# Mutations in a Minibinder for an F420-Dependent Oxidoreductase

The target is the PPOX class F420-dependent oxidoreductase from Candidatus Bathyarchaeota archaeon.

Target sequence: METRNTTQPAGVDPPTAKLADLAAEQYLVIETYRKNGDPVRTPVWFVEHQGIIYVRTNRDTGKVKRIRRNPHVRIAPSTARGIPKSDWIEAEAIIIASEGEAKAAFSLLKTKYGIQYRLIRFIHWLQTRKDRSVALRIRI

Starting binder sequence: MDELEELKLGNLIKEALDELLKEEGYSSARLAKALNKNDDYDDDDDDYSYYFRFYLYPDNGKPVYVLDIYINSDGDANIEIKEVKQ

Modelled complex:
Amino acid sequence: METRNTTQPAGVDPPTAKLADLAAEQYLVIETYRKNGDPVRTPVWFVEHQGIIYVRTNRDTGKVKRIRRNPHVRIAPSTARGIPKSDWIEAEAIIIASEGEAKAAFSLLKTKYGIQYRLIRFIHWLQTRKDRSVALRIRI
Amino acid sequence: MDELEELKLGNLIKEALDELLKEEGYSSARLAKALNKNDDYDDDDDDYSYYFRFYLYPDNGKPVYVLDIYINSDGDANIEIKEVKQ
Repeated sequence: METRNTTQPAGVDPPTAKLADLAAEQYLVIETYRKNGDPVRTPVWFVEHQGIIYVRTNRDTGKVKRIRRNPHVRIAPSTARGIPKSDWIEAEAIIIASEGEAKAAFSLLKTKYGIQYRLIRFIHWLQTRKDRSVALRIRI
Repeated sequence: MDELEELKLGNLIKEALDELLKEEGYSSARLAKALNKNDDYDDDDDDYSYYFRFYLYPDNGKPVYVLDIYINSDGDANIEIKEVKQ
């Protein structure tokens, strides 16, 4: 991670310890910001892989619009309703442009969530009748 | 999402859920009502929240589960499953 807070002094604990704490969690809440700076908190599924957090979401949602404008976010493990379970972690979210990286992220998410992933993908298909997914890369 | 769209979506979700659960020896019962709308009025942003609750009943002595589904108007959905304690 180390993008928004790259000014951290030498010797600060690496973000890997915080990532390990997240690995068993089902949800993150992502706090993104409106034009006026007001926070918006949205729960997401996520997977951690090799120090990177990946999220699948619809490209047409408010969270994606807000991230395009301001990639600085805060994240925390959460309930399905987005209630944080622990302290906020500063992070940077980037919309993945590489089709190959996005597909790899989706495969990781499918593996993590199993049959729930199938149900959710069906629900998304019902809403739009096409796949509007993007992958987010989140670094602490 | 209006009330009619919610009902249609809930019915379709139930049909898909029952198909998925058949191999697990479960069936679903009852639809939950949607949650309150998310009143996010940022001009760049239009998010809504809906809520469905299903009870998952086994063919045998397996646990009963409750399945909560939270959906915004753009089709993003989050699921929570928990065992119903006696």

Every structure and binding outcome described here was computed by a structure prediction model; none was measured.

## Methionine in place of Ile69

Problem: Ile69 sits on strand 3 of the binder. If methionine took its place in the starting design, the first working design, would the mutation be worth keeping for binding purposes?

Solution: No, predicted binding declines with it, and Ile69 stays. Ile69 rests against the target's Ile123. The methionine mutant is not placed confidently enough for its contacts to be read. Both side chains are greasy, so the difference may lie in shape: methionine is more flexible than branched isoleucine.

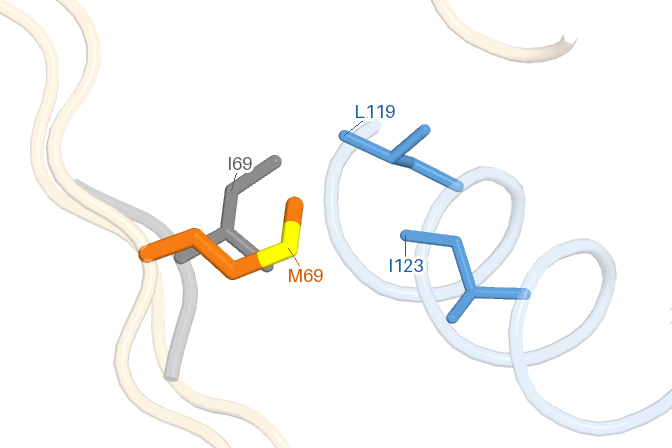
Close-up of methionine in place of Ile69, with the old side chain in gray, the new one in orange, and the target's Leu119 and Ile123 in blue. Dashes in these pictures mark polar contacts in a single prediction; a bond that most other predictions lack is treated as absent in the text.

## Glutamate in place of Asp47, with threonine in place of Asn78

Problem: Asp47 lies in a binder loop and Asn78 on strand 4. If this double mutant were made, would it lose its grip on the target?

Solution: No, its predicted grip stays about the same, and the working design is unchanged. Residue 47 has no steady target contact in either form. Asn78 touches the target's Tyr27 and hydrogen bonds to the backbone of Pro43. Thr78 touches Tyr27, Pro43 and Ala80, and bonds to the backbone of Ala80 instead. One small polar side chain seems able to stand in for another here.

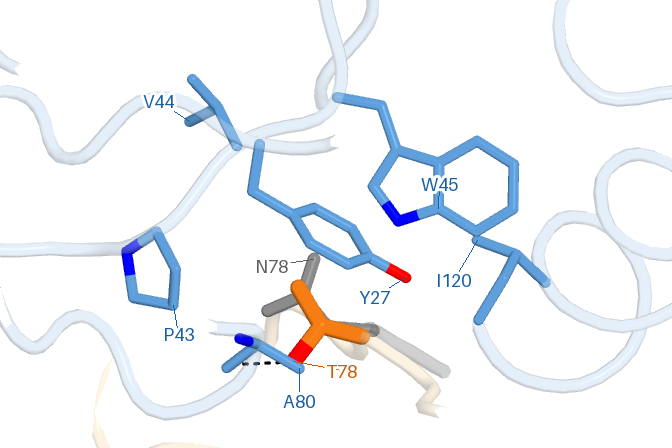
Close-up of threonine in place of Asn78, near the target's Tyr27, Pro43, Trp45 and Ala80.

## Phenylalanine in place of Met1, with phenylalanine in place of Tyr70

Problem: Met1 is at the binder's loose N-terminus, and Tyr70 is on strand 3. How would you describe the impact of these two mutations on binding?

Solution: Negligible, most likely, so neither is adopted. Residue 1 has no steady target contact before or after. At position 70, both tyrosine and phenylalanine lie against the target's Ala80 and Arg81. The aromatic ring is common to both, which suggests that tyrosine's hydroxyl matters little.

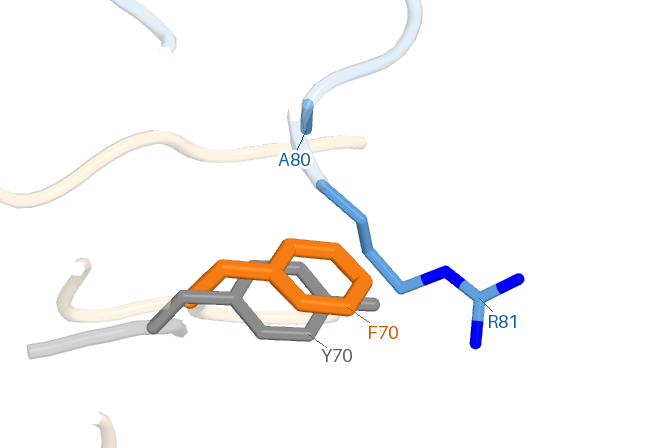
Close-up of phenylalanine in place of Tyr70, with the target's Ala80 and Arg81.

## Aspartate in place of Asn78

Problem: Asn78, on strand 4, now faces a mutation that adds a negative charge at nearly the same size. Would it be worth keeping for binding purposes?

Solution: No, binding is predicted to decline, and Asn78 stays. Asparagine touches the target's Tyr27 and hydrogen bonds to the backbone of Pro43. The aspartate mutant has no reliable predicted placement, so its own contacts are unknown. Since the two side chains are so alike in size, the added charge is the likely problem.

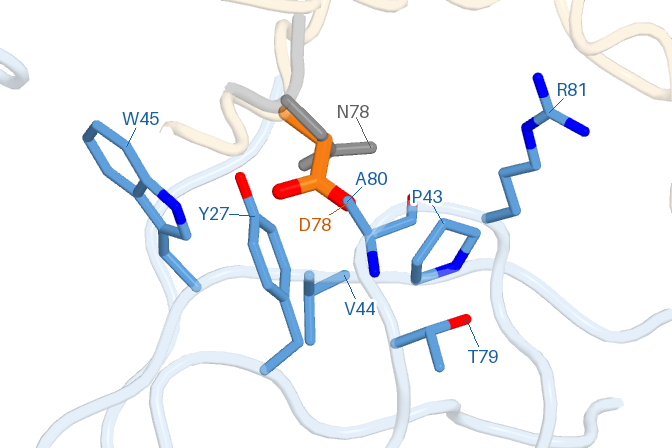
Close-up of aspartate in place of Asn78, laid onto the earlier design's pose, with the target's Tyr27, Pro43, Trp45 and Ala80.

## Glutamate in place of Asp76

Problem: Asp76 is on strand 4. If it were lengthened to glutamate, would the mutant lose its grip on the target?

Solution: No, its grip is predicted to tighten, and Glu76 joins the working design. Asp76 hydrogen bonds with the target's Thr57 and the backbone of Asn58, and forms a salt bridge with Lys63. Glu76 keeps the Thr57 bond and the salt bridge, gives up the Asn58 bond, and settles against Thr61. The longer side chain probably reaches more of the target while keeping its useful negative charge.

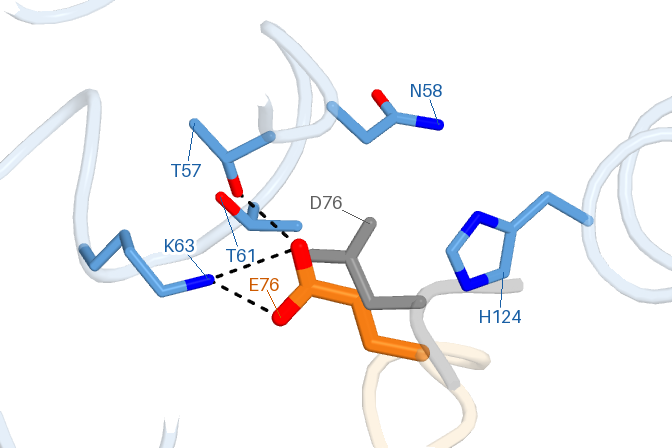
Close-up of glutamate in place of Asp76, with the target's Thr57, Asn58, Thr61 and Lys63.

## Aspartate in place of Glu76, with valine in place of Ala77

Problem: Both residues are neighbors on strand 4. How would you describe the impact of changing them together?

Solution: Negative, most likely, and the working design keeps Glu76 and Ala77. Glu76 bonds with the target's Thr57, pairs with Lys63 and touches Thr61. Ala77 rests on Ile123, while its backbone hydrogen bonds to His124. The double mutant's pose is too uncertain to show what replaces these contacts. Valine's extra bulk may crowd the strand, but the shortened acid could also contribute, and this mutant cannot separate them.

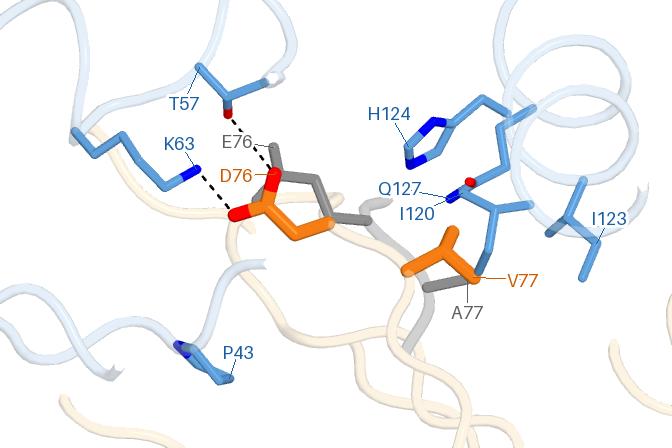
Close-up of aspartate in place of Glu76 and valine in place of Ala77, with the target's Thr57, Lys63, Ile123 and His124.

## Phenylalanine in place of Leu20

Problem: Leu20 sits on helix 1. Would a larger, aromatic side chain here be worth keeping for binding purposes?

Solution: No, predicted binding declines with it, and Leu20 stays. Leucine and phenylalanine touch the same three target residues, Ile115, Arg118 and Leu119. Elsewhere, the binder's Asn78 loses its contact with Pro43. These contacts do not clearly explain the decline, though the bulkier ring may fit less comfortably.

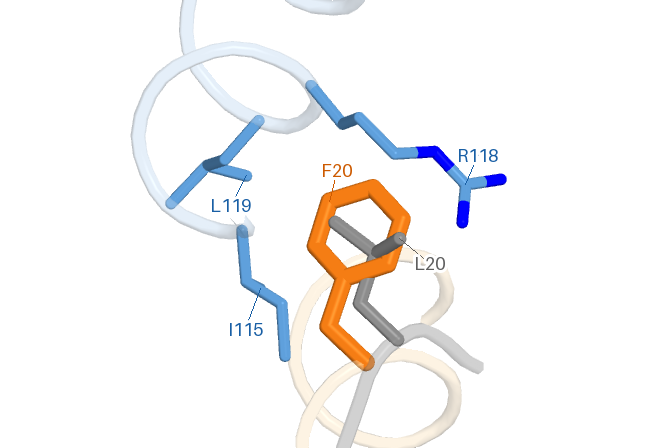
Close-up of phenylalanine in place of Leu20, with the target's Ile115, Arg118 and Leu119.

## Lysine in place of Ala16

Problem: Ala16 is also on helix 1. If it became lysine, would the mutant lose its grip on the target?

Solution: No, its predicted grip tightens, and Lys16 enters the working design. Ala16 touches only the target's Phe122, whereas Lys16 lies against both Leu119 and Phe122. The binder's Asn78 loses its contact with Pro43, yet the prediction still improves. A plausible reason is that lysine's long carbon chain covers more greasy surface than alanine can.

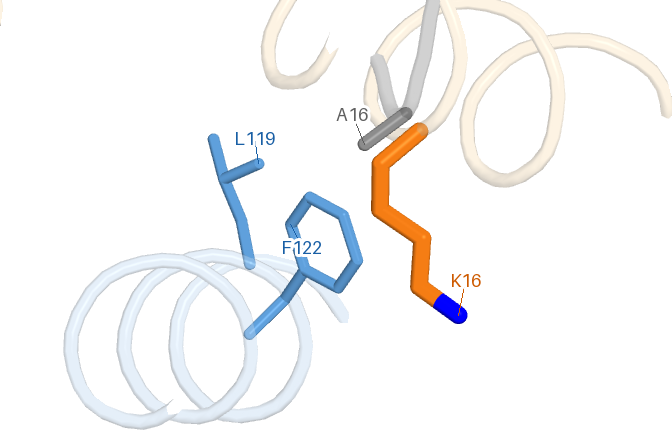
Close-up of lysine in place of Ala16, with the target's Leu119 and Phe122.

## Lysine in place of Leu12, with aspartate in place of Glu76

Problem: Leu12 is on helix 1 and Glu76 on strand 4. How would you describe the impact of this pair on binding?

Solution: Strongly negative, most likely, so neither mutation is adopted. Lys12 still touches the target's Leu126, as Leu12 does, but brings a positive charge close to Arg129. Asp76 keeps its bond with Thr57 and its salt bridge with Lys63, but loses Thr61 and the backbone of Asn58. Binder Glu23 gains a salt bridge with Arg118, while Leu17 loses Leu119. Charge repulsion at position 12 may contribute, but the two mutations are not separated.

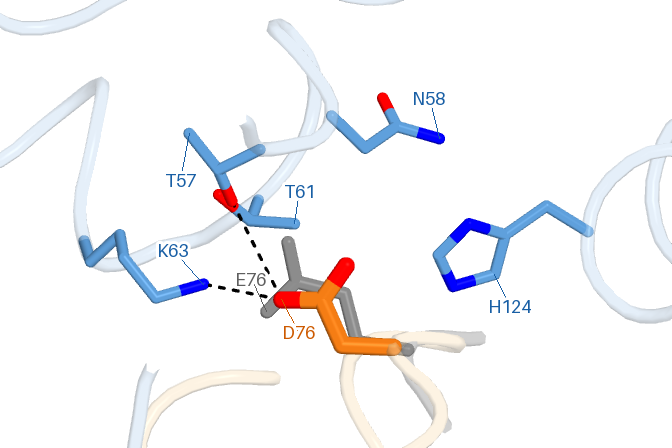
Close-up of aspartate in place of Glu76, with the target's Thr57, Asn58, Thr61 and Lys63.

## Arginine in place of Glu76

Problem: This mutation reverses the charge at position 76 on strand 4. Would it be worth keeping for binding purposes?

Solution: No, binding is predicted to fall sharply, and Glu76 stays. Glutamate bonds with the target's Thr57 and the backbone of Asn58, touches Thr61, and forms a salt bridge with Lys63. Arginine gets no dependable pose. It cannot form that salt bridge, and its positive charge would probably be repelled by Lys63.

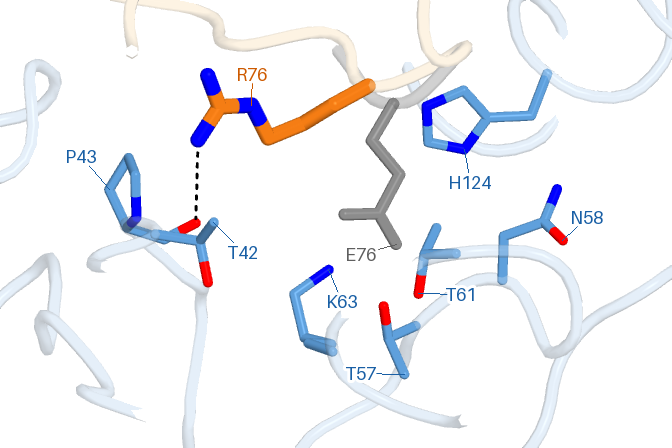
Close-up of arginine in place of Glu76, with the target's Thr57, Asn58, Thr61 and Lys63.

## Glutamate in place of Asp74, with asparagine in place of Gly75

Problem: Asp74 ends a loop, and Gly75 begins strand 4. If both changed, would the mutant lose its grip on the target?

Solution: No, its grip is predicted to tighten, and both mutations are carried forward. Asp74 touches the target's Thr61; Glu74 does too, and adds a hydrogen bond to the backbone of Gly62. Gly75 makes only marginal contact with His124 and Gln127, while Asn75 touches and hydrogen bonds with Gln127. Elsewhere, Lys16 loses Leu119 and Glu76 loses the backbone of Asn58. The new polar contacts may outweigh those losses, but the pair shares the credit.

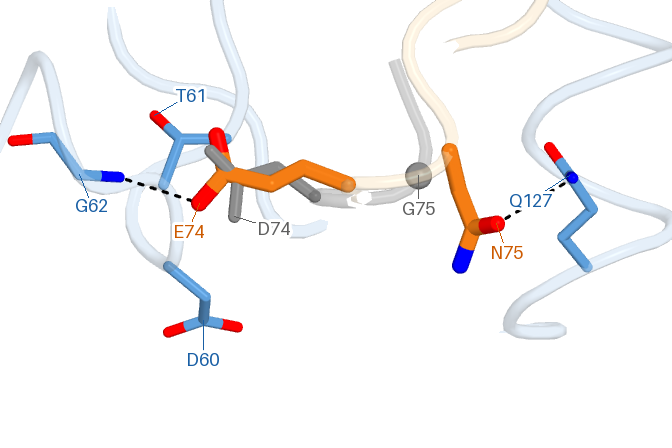
Close-up of glutamate in place of Asp74 and asparagine in place of Gly75, with the target's Asp60, Thr61, Gly62 and Gln127.

## Histidine in place of Glu74, with leucine in place of Asn78

Problem: Position 74 is in the loop and position 78 on strand 4. How would you describe the impact of this double mutation?

Solution: Strongly negative, most likely, and the working design keeps Glu74 and Asn78. Yet the contacts multiply. His74 touches the target's Asn58, Asp60 and Thr61, and bonds to the backbone of Asp60, though Glu74's bond to Gly62 is gone. Leu78 adds Pro43, Val44 and Trp45 to the Tyr27 and Ala80 that Asn78 touches. One loss is the hydrogen bond from Ala77's backbone to His124. The contacts do not explain so large a drop, nor show which mutation is responsible.

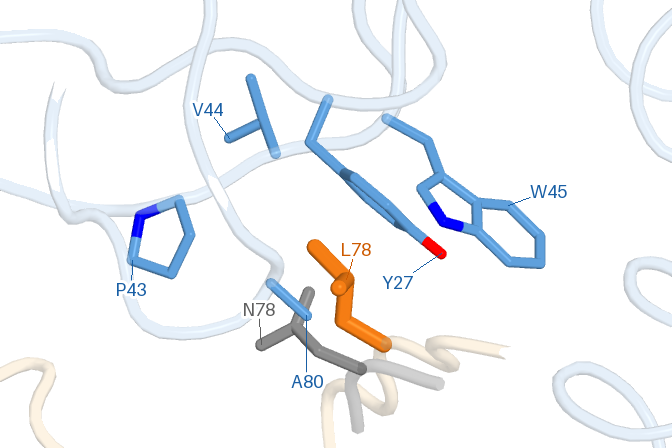
Close-up of leucine in place of Asn78, with the target's Tyr27, Pro43, Val44, Trp45 and Ala80.

## Tryptophan in place of Tyr70, with leucine in place of Ile79

Problem: Tyr70 is on strand 3 and Ile79 on strand 4. Would this pair be worth keeping for binding purposes?

Solution: Yes, predicted binding improves with it, and both mutations join the working design. Tyr70 touches the target's Arg81; Trp70 touches Ala80 as well. Residue 79 keeps its backbone hydrogen bond to Tyr27, but its side chain exchanges Leu119 for Trp45 and Gln116 while holding Ile120. Tryptophan's larger aromatic surface may help, though leucine's share cannot be told apart.

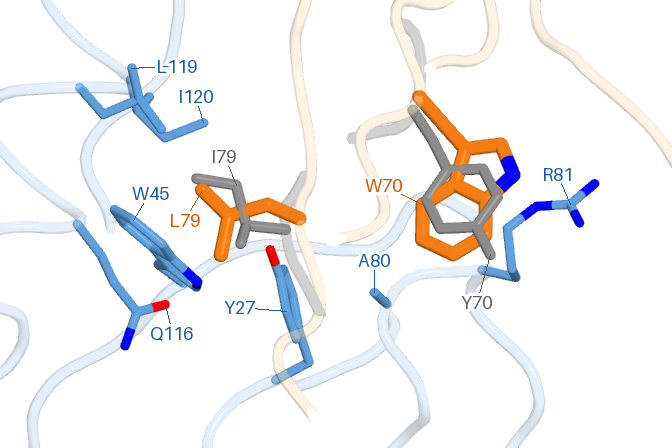
Close-up of tryptophan in place of Tyr70 and leucine in place of Ile79, with the target's Trp45, Ala80, Arg81, Gln116 and Ile120.

## Alanine in place of Ser73

Problem: Ser73 lies in a binder loop. If it became alanine, would the mutant lose its grip on the target?

Solution: No, its predicted grip stays about the same, and Ser73 remains. Neither side chain has a steady target contact, which fits the small effect. The binder's Tyr48 does lose its contact with Arg81, without an evident cost.

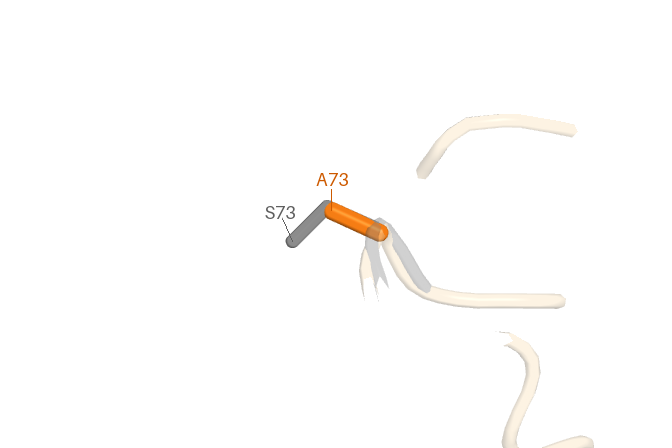
Close-up of alanine in place of Ser73, with no target residue close enough to be drawn.

## Aspartate in place of Glu15

Problem: Glu15 is on helix 1. How would you describe the impact of shortening it to aspartate?

Solution: Negligible, most likely, so Glu15 stays. Neither acid makes a steady target contact, and the charge is unchanged. Little at the interface would be expected to respond.

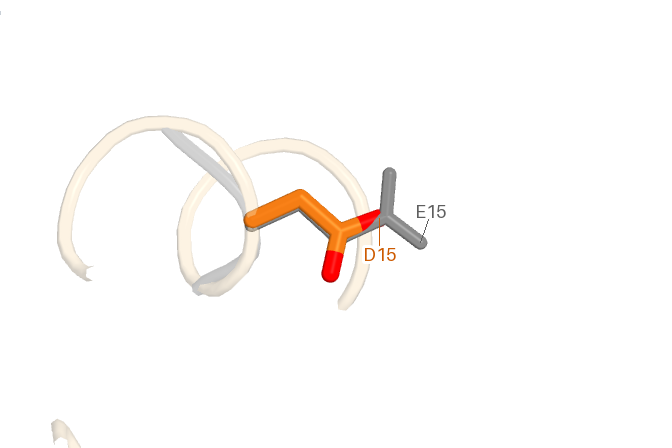
Close-up of aspartate in place of Glu15, with no target residue close enough to be drawn.

## Threonine in place of Asn78

Problem: Threonine returns to position 78, this time alone and in the updated working design. Would it be worth keeping for binding purposes?

Solution: Not especially; predicted binding barely changes, and Asn78 stays. Asn78 now touches only the target's Tyr27. Thr78 touches Tyr27, Pro43 and Ala80, and hydrogen bonds to the backbone of Ala80. Those additions bring no clear predicted gain, and the contacts do not say why.

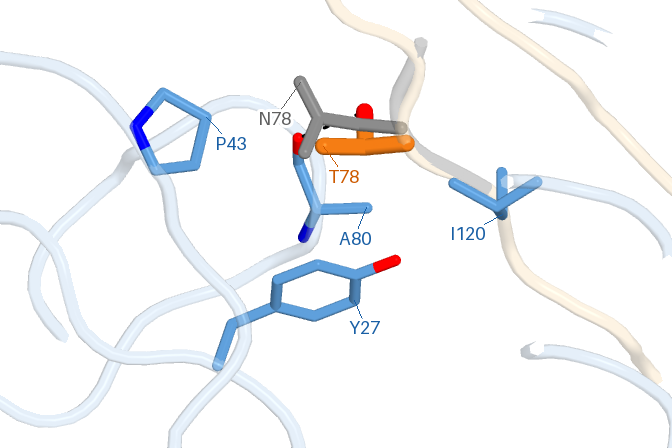
Close-up of threonine in place of Asn78, with the target's Tyr27, Pro43, Ala80 and Ile120.

## Glutamine in place of Glu80

Problem: Glu80 is on strand 4. If glutamine removed its charge, would the mutant lose its grip on the target?

Solution: No, its predicted grip stays about the same, and Glu80 remains. Glutamate rests on the target's Ala80, while glutamine only grazes it. Tyr48 also loses Arg81. Ala80 offers no charge to pair with, so the negative charge may matter little here.

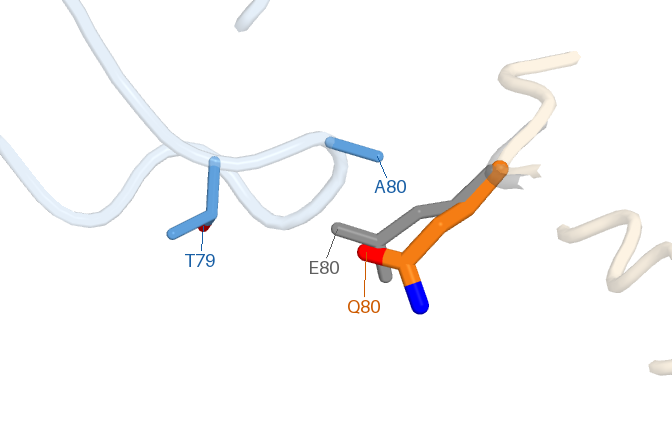
Close-up of glutamine in place of Glu80, with the target's Thr79 and Ala80.

## The final design

The overall best is the working design after the Trp70 and Leu79 pair. It carries Lys16, Trp70, Glu74, Asn75, Glu76 and Leu79, and is predicted to bind far better than the starting design.

Final binder sequence: MDELEELKLGNLIKEKLDELLKEEGYSSARLAKALNKNDDYDDDDDDYSYYFRFYLYPDNGKPVYVLDIWINSENEANLEIKEVKQ

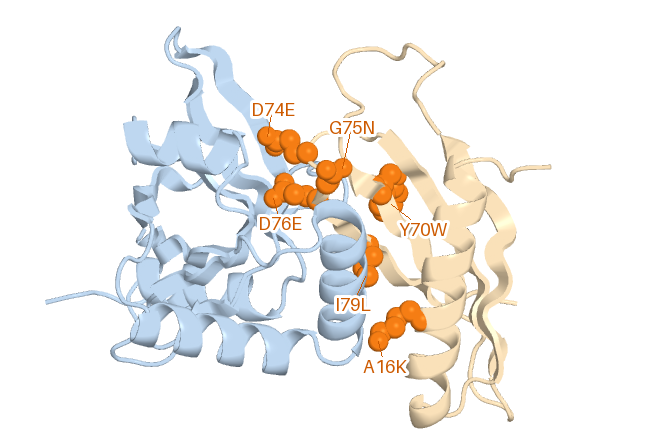
The whole final complex, with the target in pale blue, the binder in pale orange, and the side chains that differ from the start as orange spheres.

## What this target wants from a binder

The predictions favor a greasy helix 1 face against the target's Ile115, Leu119, Phe122, Ile123 and Leu126. Leu20 does better than phenylalanine, and Lys16 better than alanine, so a long chain ending in a charge can suit one position. Lysine at position 12 is best avoided, though it was tried only alongside Asp76.

On strand 3, Ile69 is favored over methionine against Ile123. Position 70 wants an aromatic side chain near Ala80 and Arg81; tyrosine and phenylalanine look equivalent, while tryptophan's gain came together with Leu79.

Position 76 gives the clearest lesson: a negative side chain facing Lys63 and Thr57, with glutamate favored over aspartate and arginine strongly disfavored. Glu74 and Asn75 are favored as a pair, for polar contacts with Gly62 and Gln127. Beside them, Ala77 is best left small, although valine was never tested alone.

Position 78, near Tyr27, accepts asparagine or threonine but not aspartate. Leucine there is doubtful, having failed only in company with His74. Positions 15 and 73, which lack steady target contacts, tolerate the small changes tried, as does position 80 at the edge of the interface. The predictions also warn against counting contacts alone: the His74 and Leu78 pair gained many and still fared far worse.